# A minibinder interface on a *Bothrops jararaca* snaclec

A phenylalanine near the end of a helix lay at the center of the site examined on the target, snaclec GPIB-binding protein subunit beta from *Bothrops jararaca*. The binder was an 89-residue minibinder. All structures and binding outcomes described here were predictions, with no experimental measurements behind them.

Target sequence: DCPSDWSPYGGHCYKLFKQRMNWADAENLCAQQRKESHLVSFHSSEEVDFLVLLTFPILGPDLYWTGLSNIWNGCSFEWSDGTKVNYNAWASESECVASKTTDNQWWSFPCTRLQYFVCEFQA

Starting binder: VSSDEDLSEFFDDRVVRAVNLVVERMAERGVVLASEDASPAEQRRGLGAFLERFAMSLSADEAAEKYRRAGVNRAFADIVVEVLREVQQ

A model of the two together, with the target as the first chain:
Amino acid sequence: DCPSDWSPYGGHCYKLFKQRMNWADAENLCAQQRKESHLVSFHSSEEVDFLVLLTFPILGPDLYWTGLSNIWNGCSFEWSDGTKVNYNAWASESECVASKTTDNQWWSFPCTRLQYFVCEFQA
Amino acid sequence: VSSDEDLSEFFDDRVVRAVNLVVERMAERGVVLASEDASPAEQRRGLGAFLERFAMSLSADEAAEKYRRAGVNRAFADIVVEVLREVQQ
Repeated sequence: DCPSDWSPYGGHCYKLFKQRMNWADAENLCAQQRKESHLVSFHSSEEVDFLVLLTFPILGPDLYWTGLSNIWNGCSFEWSDGTKVNYNAWASESECVASKTTDNQWWSFPCTRLQYFVCEFQA
Repeated sequence: VSSDEDLSEFFDDRVVRAVNLVVERMAERGVVLASEDASPAEQRRGLGAFLERFAMSLSADEAAEKYRRAGVNRAFADIVVEVLREVQQ
């Protein structure tokens, strides 16, 4: 049973937000909507097909943030001598994954890019 | 009619016809989608990709049911279902 401005699918509730935000702000806004709400995660082609139906009729051909990123602290690099990695000089920024409204393809972008986004929670 | 033959490079005639009908009816009914970054050509190709997904997988009645469940942009959804019924004749 979803709020009136959220769309139900597969025991979950989804909402497309027509504001562009960086990934972190989008994730925080999802969490502000409901406890346990996050950016959308995909686990089947049927769910992805539903997201196409949710997003394309509103946005047209565009992109929206998903919950997939490489900014997790669980990604670990180590110096071979066992010392901590406490200095970084990466040539590229963290990457976050957006989904395309038309063809279910995932695209990675700097997490600072402003994108539309879809929030999800379990009903 | 503009120089839109690049749709024929991507889609079969059935999908191209559906795109043209949807675009025409969107214009007639003042229906717009929010994609600010897409060029007119990108918008038409995106619509083609979207319609091809429906035409390959769903009848118009199945599409109408999926749209009802999703609860989004009814004006656009009505146009799409209407056009699919005509093209799938």

That phenylalanine, target F56, formed a hydrophobic patch with V52, L53, P57, I58 and L59, bordered by the charged target residues K18, R20, D49 and D62. Binder L47, F50, F54 and F76 covered much of the patch, while a binder loop made backbone hydrogen bonds to target I58 and L59. Each variant was built on, and compared with, the best design so far, termed the reference.

## The binder loop and N-terminus

L33W replaced a binder loop leucine that rested against target F56, P57 and G60. What the mutation produced was much tighter predicted binding, and the variant became the reference. The tryptophan spanned the whole target stretch from F56 to P61, and binder S35 gained packing against target D62 and Y116, although binder Y67 left target P57. The broad indole ring probably covered this end of the target helix more completely than leucine could.

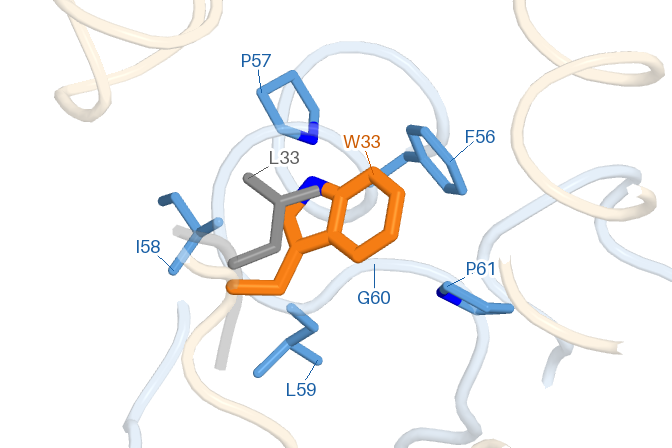
Binder L33W, with the old side chain in gray, the new one in orange and target F56 through P61 in blue. Dashes in these pictures mark polar contacts in a single prediction; the text counts only contacts that most of the models share.

D4E lengthened an acidic residue near the binder's N-terminus that had no persistent contact with the target. The variant was predicted to bind about equally well and was not retained. The glutamate also made no lasting contact, as expected for a conservative change outside the interface.

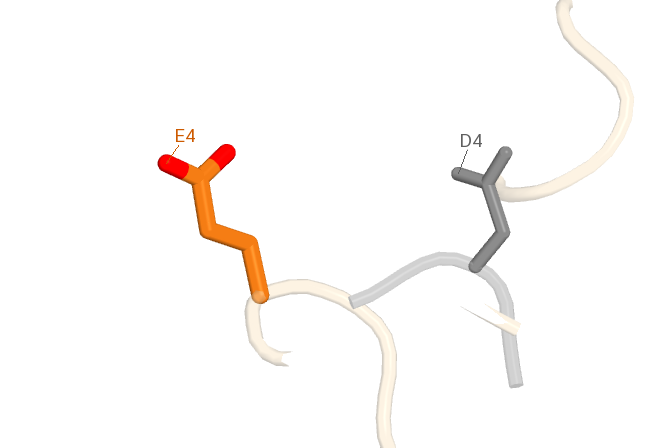
Binder D4E, with the old binder laid onto the new pose and no target residue near enough to draw.

S35Y altered a binder serine that formed a backbone hydrogen bond with target L59, hydrogen-bonded to target D62, and lay against D62 and Y116. Under this mutation, the modelled interface became far weaker. The variant could not be placed on the target with confidence, so its contacts were unknown. The ring may have been too large for the space the serine occupied.

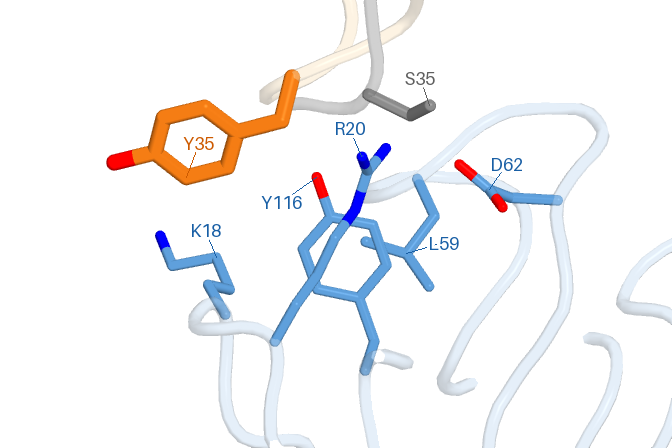
Binder S35Y with target K18, R20, L59, D62 and Y116.

S35W exchanged the same serine, with its bonds to target L59 and D62, for tryptophan. Carrying it, the binder was predicted to attach less firmly. The tryptophan touched only target P61, and the backbone hydrogen bonds to target I58 and L59 both disappeared. Its bulk probably pushed the loop out of register.

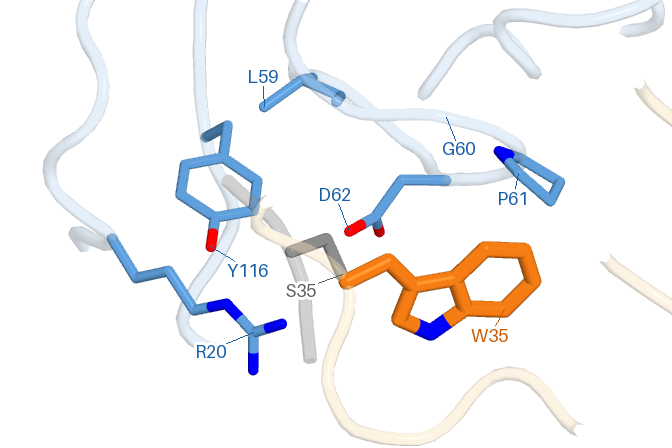
Binder S35W with target R20, L59 through D62, and Y116.

A34F+A38D changed two binder alanines: A34 contacted target I58 and L59 and shared a backbone hydrogen bond with I58, whereas A38 only grazed target P61. With this pair, the binder ended up binding far worse in the prediction. Binder F34 added contacts with target K18 and Y116, but S35 lost its backbone bond to target L59, and binder D38 lay at the edge of target P61 and D62. Either crowding by the ring or repulsion between the aspartates could have been responsible.

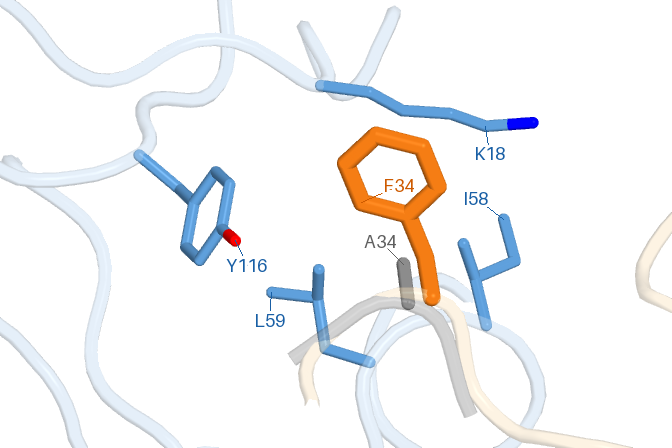
Binder A34F with target K18, I58, L59 and Y116.

## Helix 2 and the adjoining loop

G46R placed arginine in binder helix 2, where glycine had made only glancing contact with target F56, P61 and T102. Checked in silico, it looked like a large downgrade, and no reliable bound arrangement emerged. The helix may have passed too close to the target to accommodate a long, charged side chain.

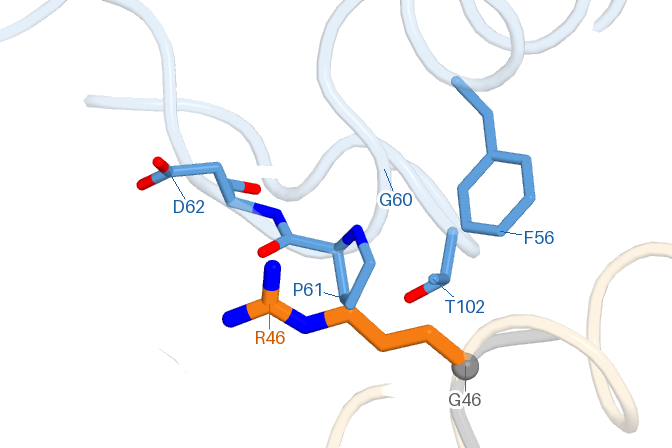
Binder G46R laid onto the earlier design's pose, with target F56, G60, P61, D62 and T102.

S35R+F54Y replaced the binder serine bonded to target L59 and D62, along with a phenylalanine lying against target D49, V52 and L53. What the pair produced was much weaker predicted binding. Binder R35 formed a salt bridge with target D62 but lacked the backbone bond to L59. Binder Y54 no longer reached target L53, and the salt bridge from binder R53 to target D49 broke. The new ion pair apparently did not offset these losses, which this variant alone could not assign to either mutation.

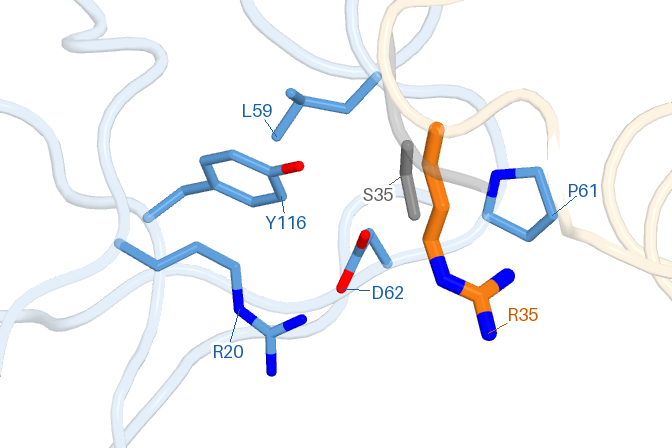
Binder S35R in the double variant, with target R20, L59, P61, D62 and Y116.

W33Q+Q43F exchanged the binder tryptophan covering target F56 through P61 and a helix 2 glutamine touching target P61. The variant was computed to bind far worse. Binder F43 met target F56 and G60, but Q33 merely brushed target P57 and I58, and both of the loop's backbone bonds to the target were lost. Although the mutations were not separated, the result agreed with L33W in suggesting that the indole anchored the loop.

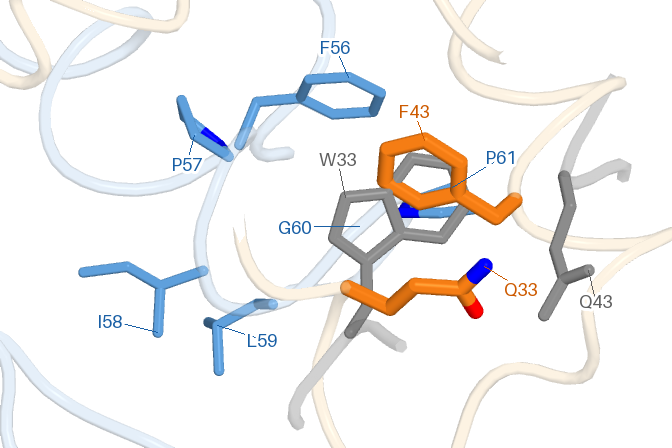
Binder W33Q+Q43F with target F56 through P61.

E42Q removed the charge from a binder residue in marginal contact with target P61. Under this mutation, the predicted interface became neither stronger nor weaker, and the reference was kept. The glutamine remained equally peripheral, suggesting that the charge mattered little.

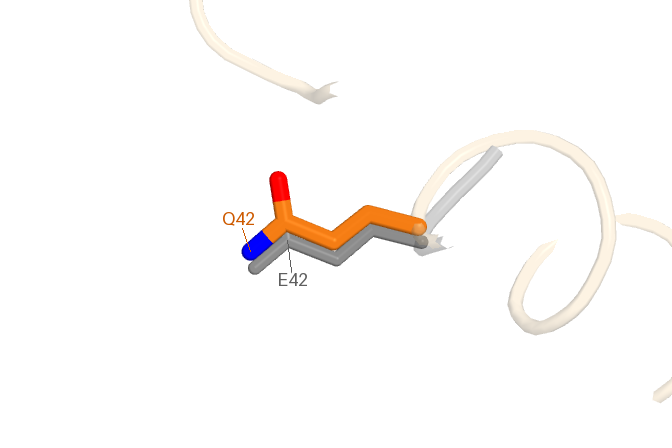
Binder E42Q, with no target residue close enough to be shown.

S35D put a carboxylate in place of the binder serine that hydrogen-bonded to target D62. Carrying it, the binder was expected to attach less firmly. The aspartate kept the backbone bond to target L59 and gained a salt bridge with target R20, but it also sat near the negative charge of D62. Trading a hydrogen bond for repulsion probably cost more than the bridge returned.

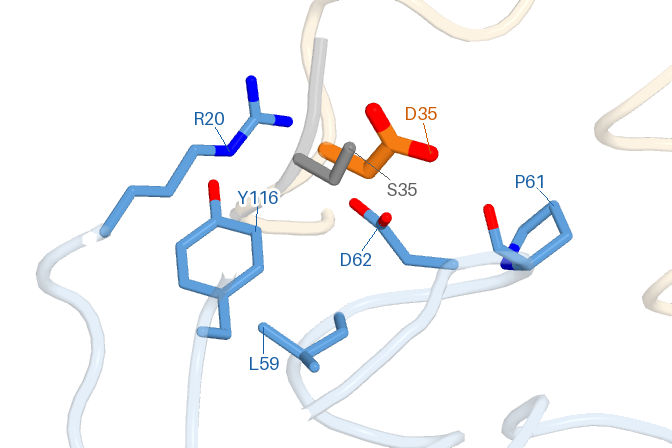
Binder S35D with target R20, L59, P61, D62 and Y116.

S35R was next made alone, again replacing the serine held by target L59 and D62. As for this single mutation, the binder ended up with worse predicted binding. The arginine paired with target D62 but approached the positive target R20, and both the backbone bond to target L59 and the bridge from binder R53 to target D49 were absent. With opposite charges flanking the position, a small neutral side chain seemed to fit better than either charge. The larger decline of S35R+F54Y implied an additional cost from F54Y in that pair.

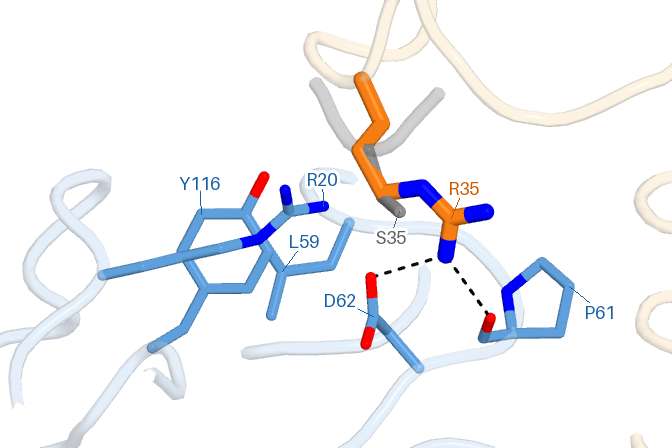
Binder S35R alone, with target R20, L59, P61, D62 and Y116.

E42Y+F50I changed the binder glutamate at the fringe of target P61 and a binder phenylalanine seated on target V52, L53, F56 and P57. Checked in silico, the pair made no clear difference and was not carried forward. Binder I50 touched only target F56 and T102, while binder Y42 settled against target P61 and Y67 regained target P57. Gains at the edge may have balanced reduced coverage of the center.

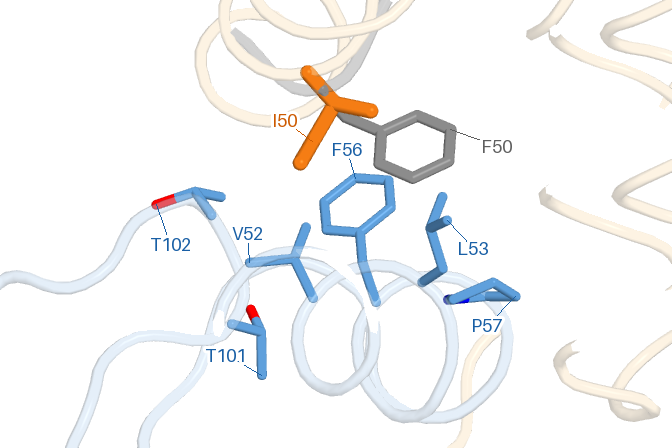
Binder F50I with target V52, L53, F56, P57, T101 and T102.

## Loop position 34 and helix 3

A34G removed the binder methyl group that contacted target I58 and L59. What this produced in the model was weaker binding. The backbone bond to target I58 survived, but the side-chain packing vanished, and binder W33 and S35 lost packing against target L59 and D62, respectively. The bridge from binder R53 to target D49 also broke. Glycine probably left the loop both less well packed and more flexible.

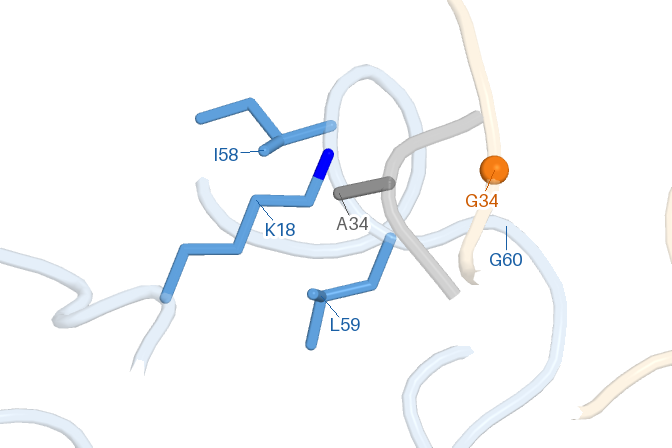
Binder A34G with target K18, I58, L59 and G60.

A70S added a hydroxyl to a binder helix 3 alanine that touched target L53 and hydrogen-bonded through its backbone to target S7. The variant was predicted to bind about equally well, leaving the reference unchanged. The serine kept only a faint contact with target S7, so the alanine's interactions had probably contributed little.

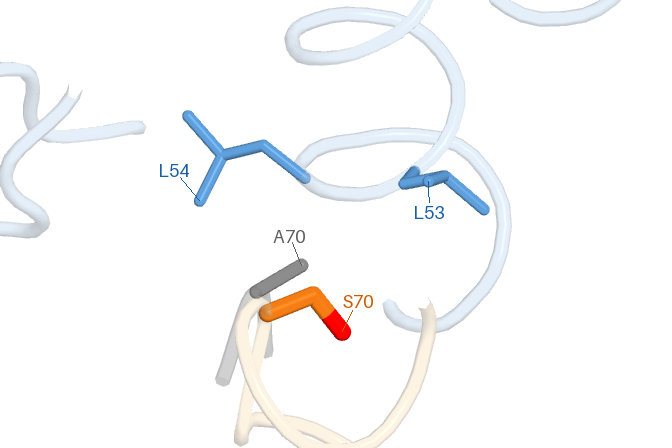
Binder A70S with target L53 and L54.

A34L+A70M enlarged both of these binder alanines, the first beside target I58 and L59 and the second beside target S7 and L53. Under the two mutations, the computed interface became stronger, and both joined L33W in the reference. Binder L34 reached target K18 and Y116, and the loop kept both backbone bonds, unlike in A34F+A38D. Binder M70 gave up the bond to target S7 but lay against target F50, L53 and L54. Added nonpolar contact at either position, or both, could have explained the gain.

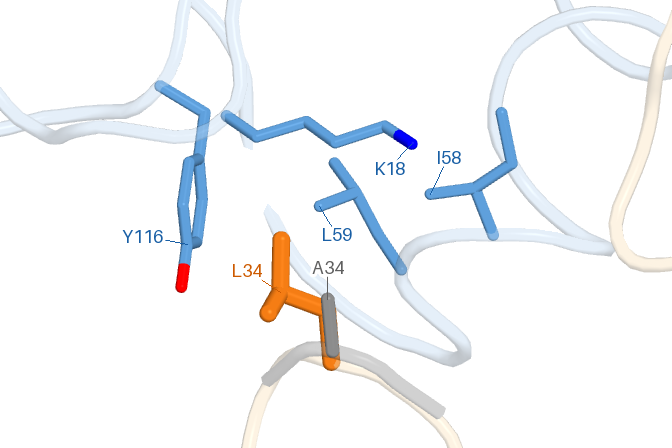
Binder A34L with target K18, I58, L59 and Y116.

## The periphery of the interface

D78E lengthened a residue in binder helix 4 that had no stable target contact. Carrying it, the binder was predicted to attach more firmly, and this variant became the reference. The glutamate likewise stayed clear of the target. Elsewhere, binder M70 exchanged target L54 for Y9, binder V72 gained target L53 as K66 withdrew from it, and binder D37 no longer lay near the like-charged target D62. These shifts may have helped, but the contacts did not explain how the mutation would cause them.

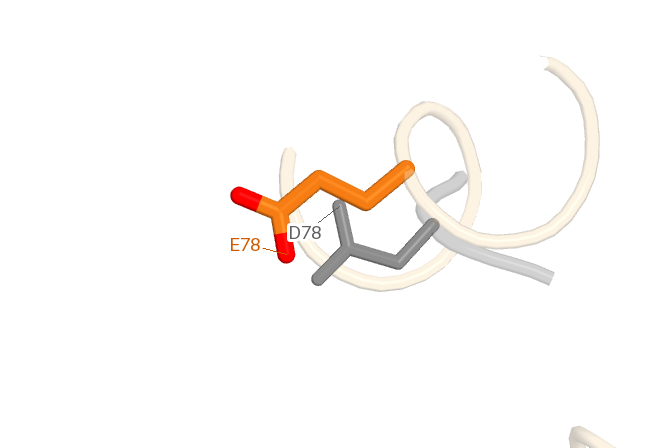
Binder D78E, with no target residue within drawing distance.

K66L replaced a binder helix 3 lysine that now only skimmed target L53. Checked in silico, it appeared to be a large downgrade. The leucine packed against target L53 and other contacts formed with target L54 and P57, but binder F54 lost target D49 and V52, and M70 lost target Y9. The new hydrophobic contact may have disturbed better packing nearby, though this did not readily account for the size of the decline.

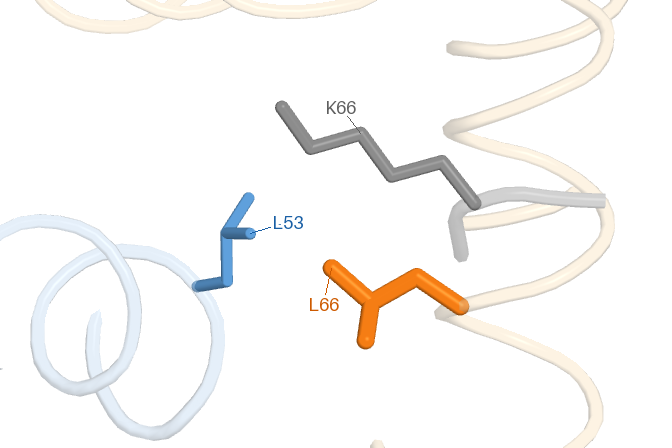
Binder K66L with target L53.

V32E introduced a charge just before binder W33, where valine had lightly touched target I58. As for this variant, the binder ended up binding worse in the model. The glutamate found no steady partner, and the contact shifts that had accompanied D78E were reversed, with binder D37 again near target D62. The effect was therefore probably indirect.

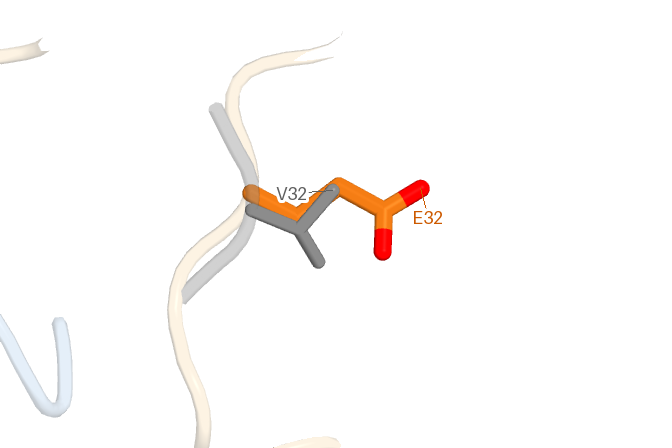
Binder V32E, with no target residue near enough to appear.

## The interface as a whole

The best design carried L33W+A34L+A70M+D78E. It was predicted to bind far better than the starting binder, and its interface was modelled with confidence.

Final binder: VSSDEDLSEFFDDRVVRAVNLVVERMAERGVVWLSEDASPAEQRRGLGAFLERFAMSLSADEAAEKYRRMGVNRAFAEIVVEVLREVQQ

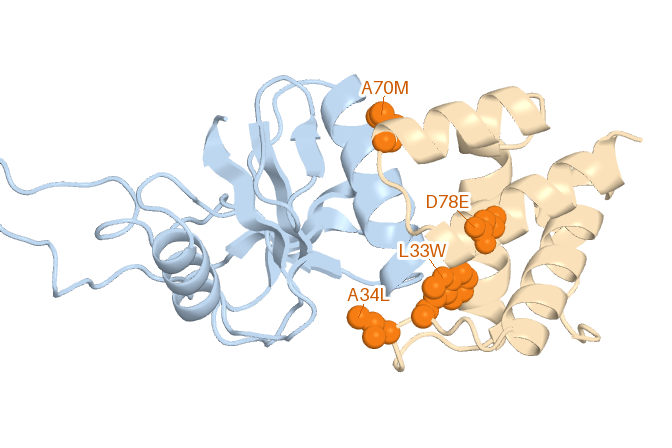
The final complex, with the target in pale blue, the binder in pale orange and the side chains that differ from the start as orange spheres.

The predictions favored a binder loop paired through its backbone with target I58 and L59. That loop did best with tryptophan at position 33 to cover the target surface from F56 to P61, an aliphatic side chain at 34, and a small, neutral serine at 35 to hydrogen-bond with target D62. Leucine at 34 was favored together with methionine at 70, which reached target Y9, F50 and L53, but their separate contributions were unknown. Hydrophobic binder residues L47, F50, F54, V72 and F76 covered the target helix, with binder R53 pairing with target D49 at its edge.

The predictions disfavored bulky or charged residues at binder position 35, glycine at 34, arginine at 46, leucine at 66 and glutamate at 32, whereas conservative changes at 4 and 42 were tolerated. Overall, they favored extending nonpolar coverage around target F56 and L53 only where the loop's backbone bonds and the central helical packing were preserved.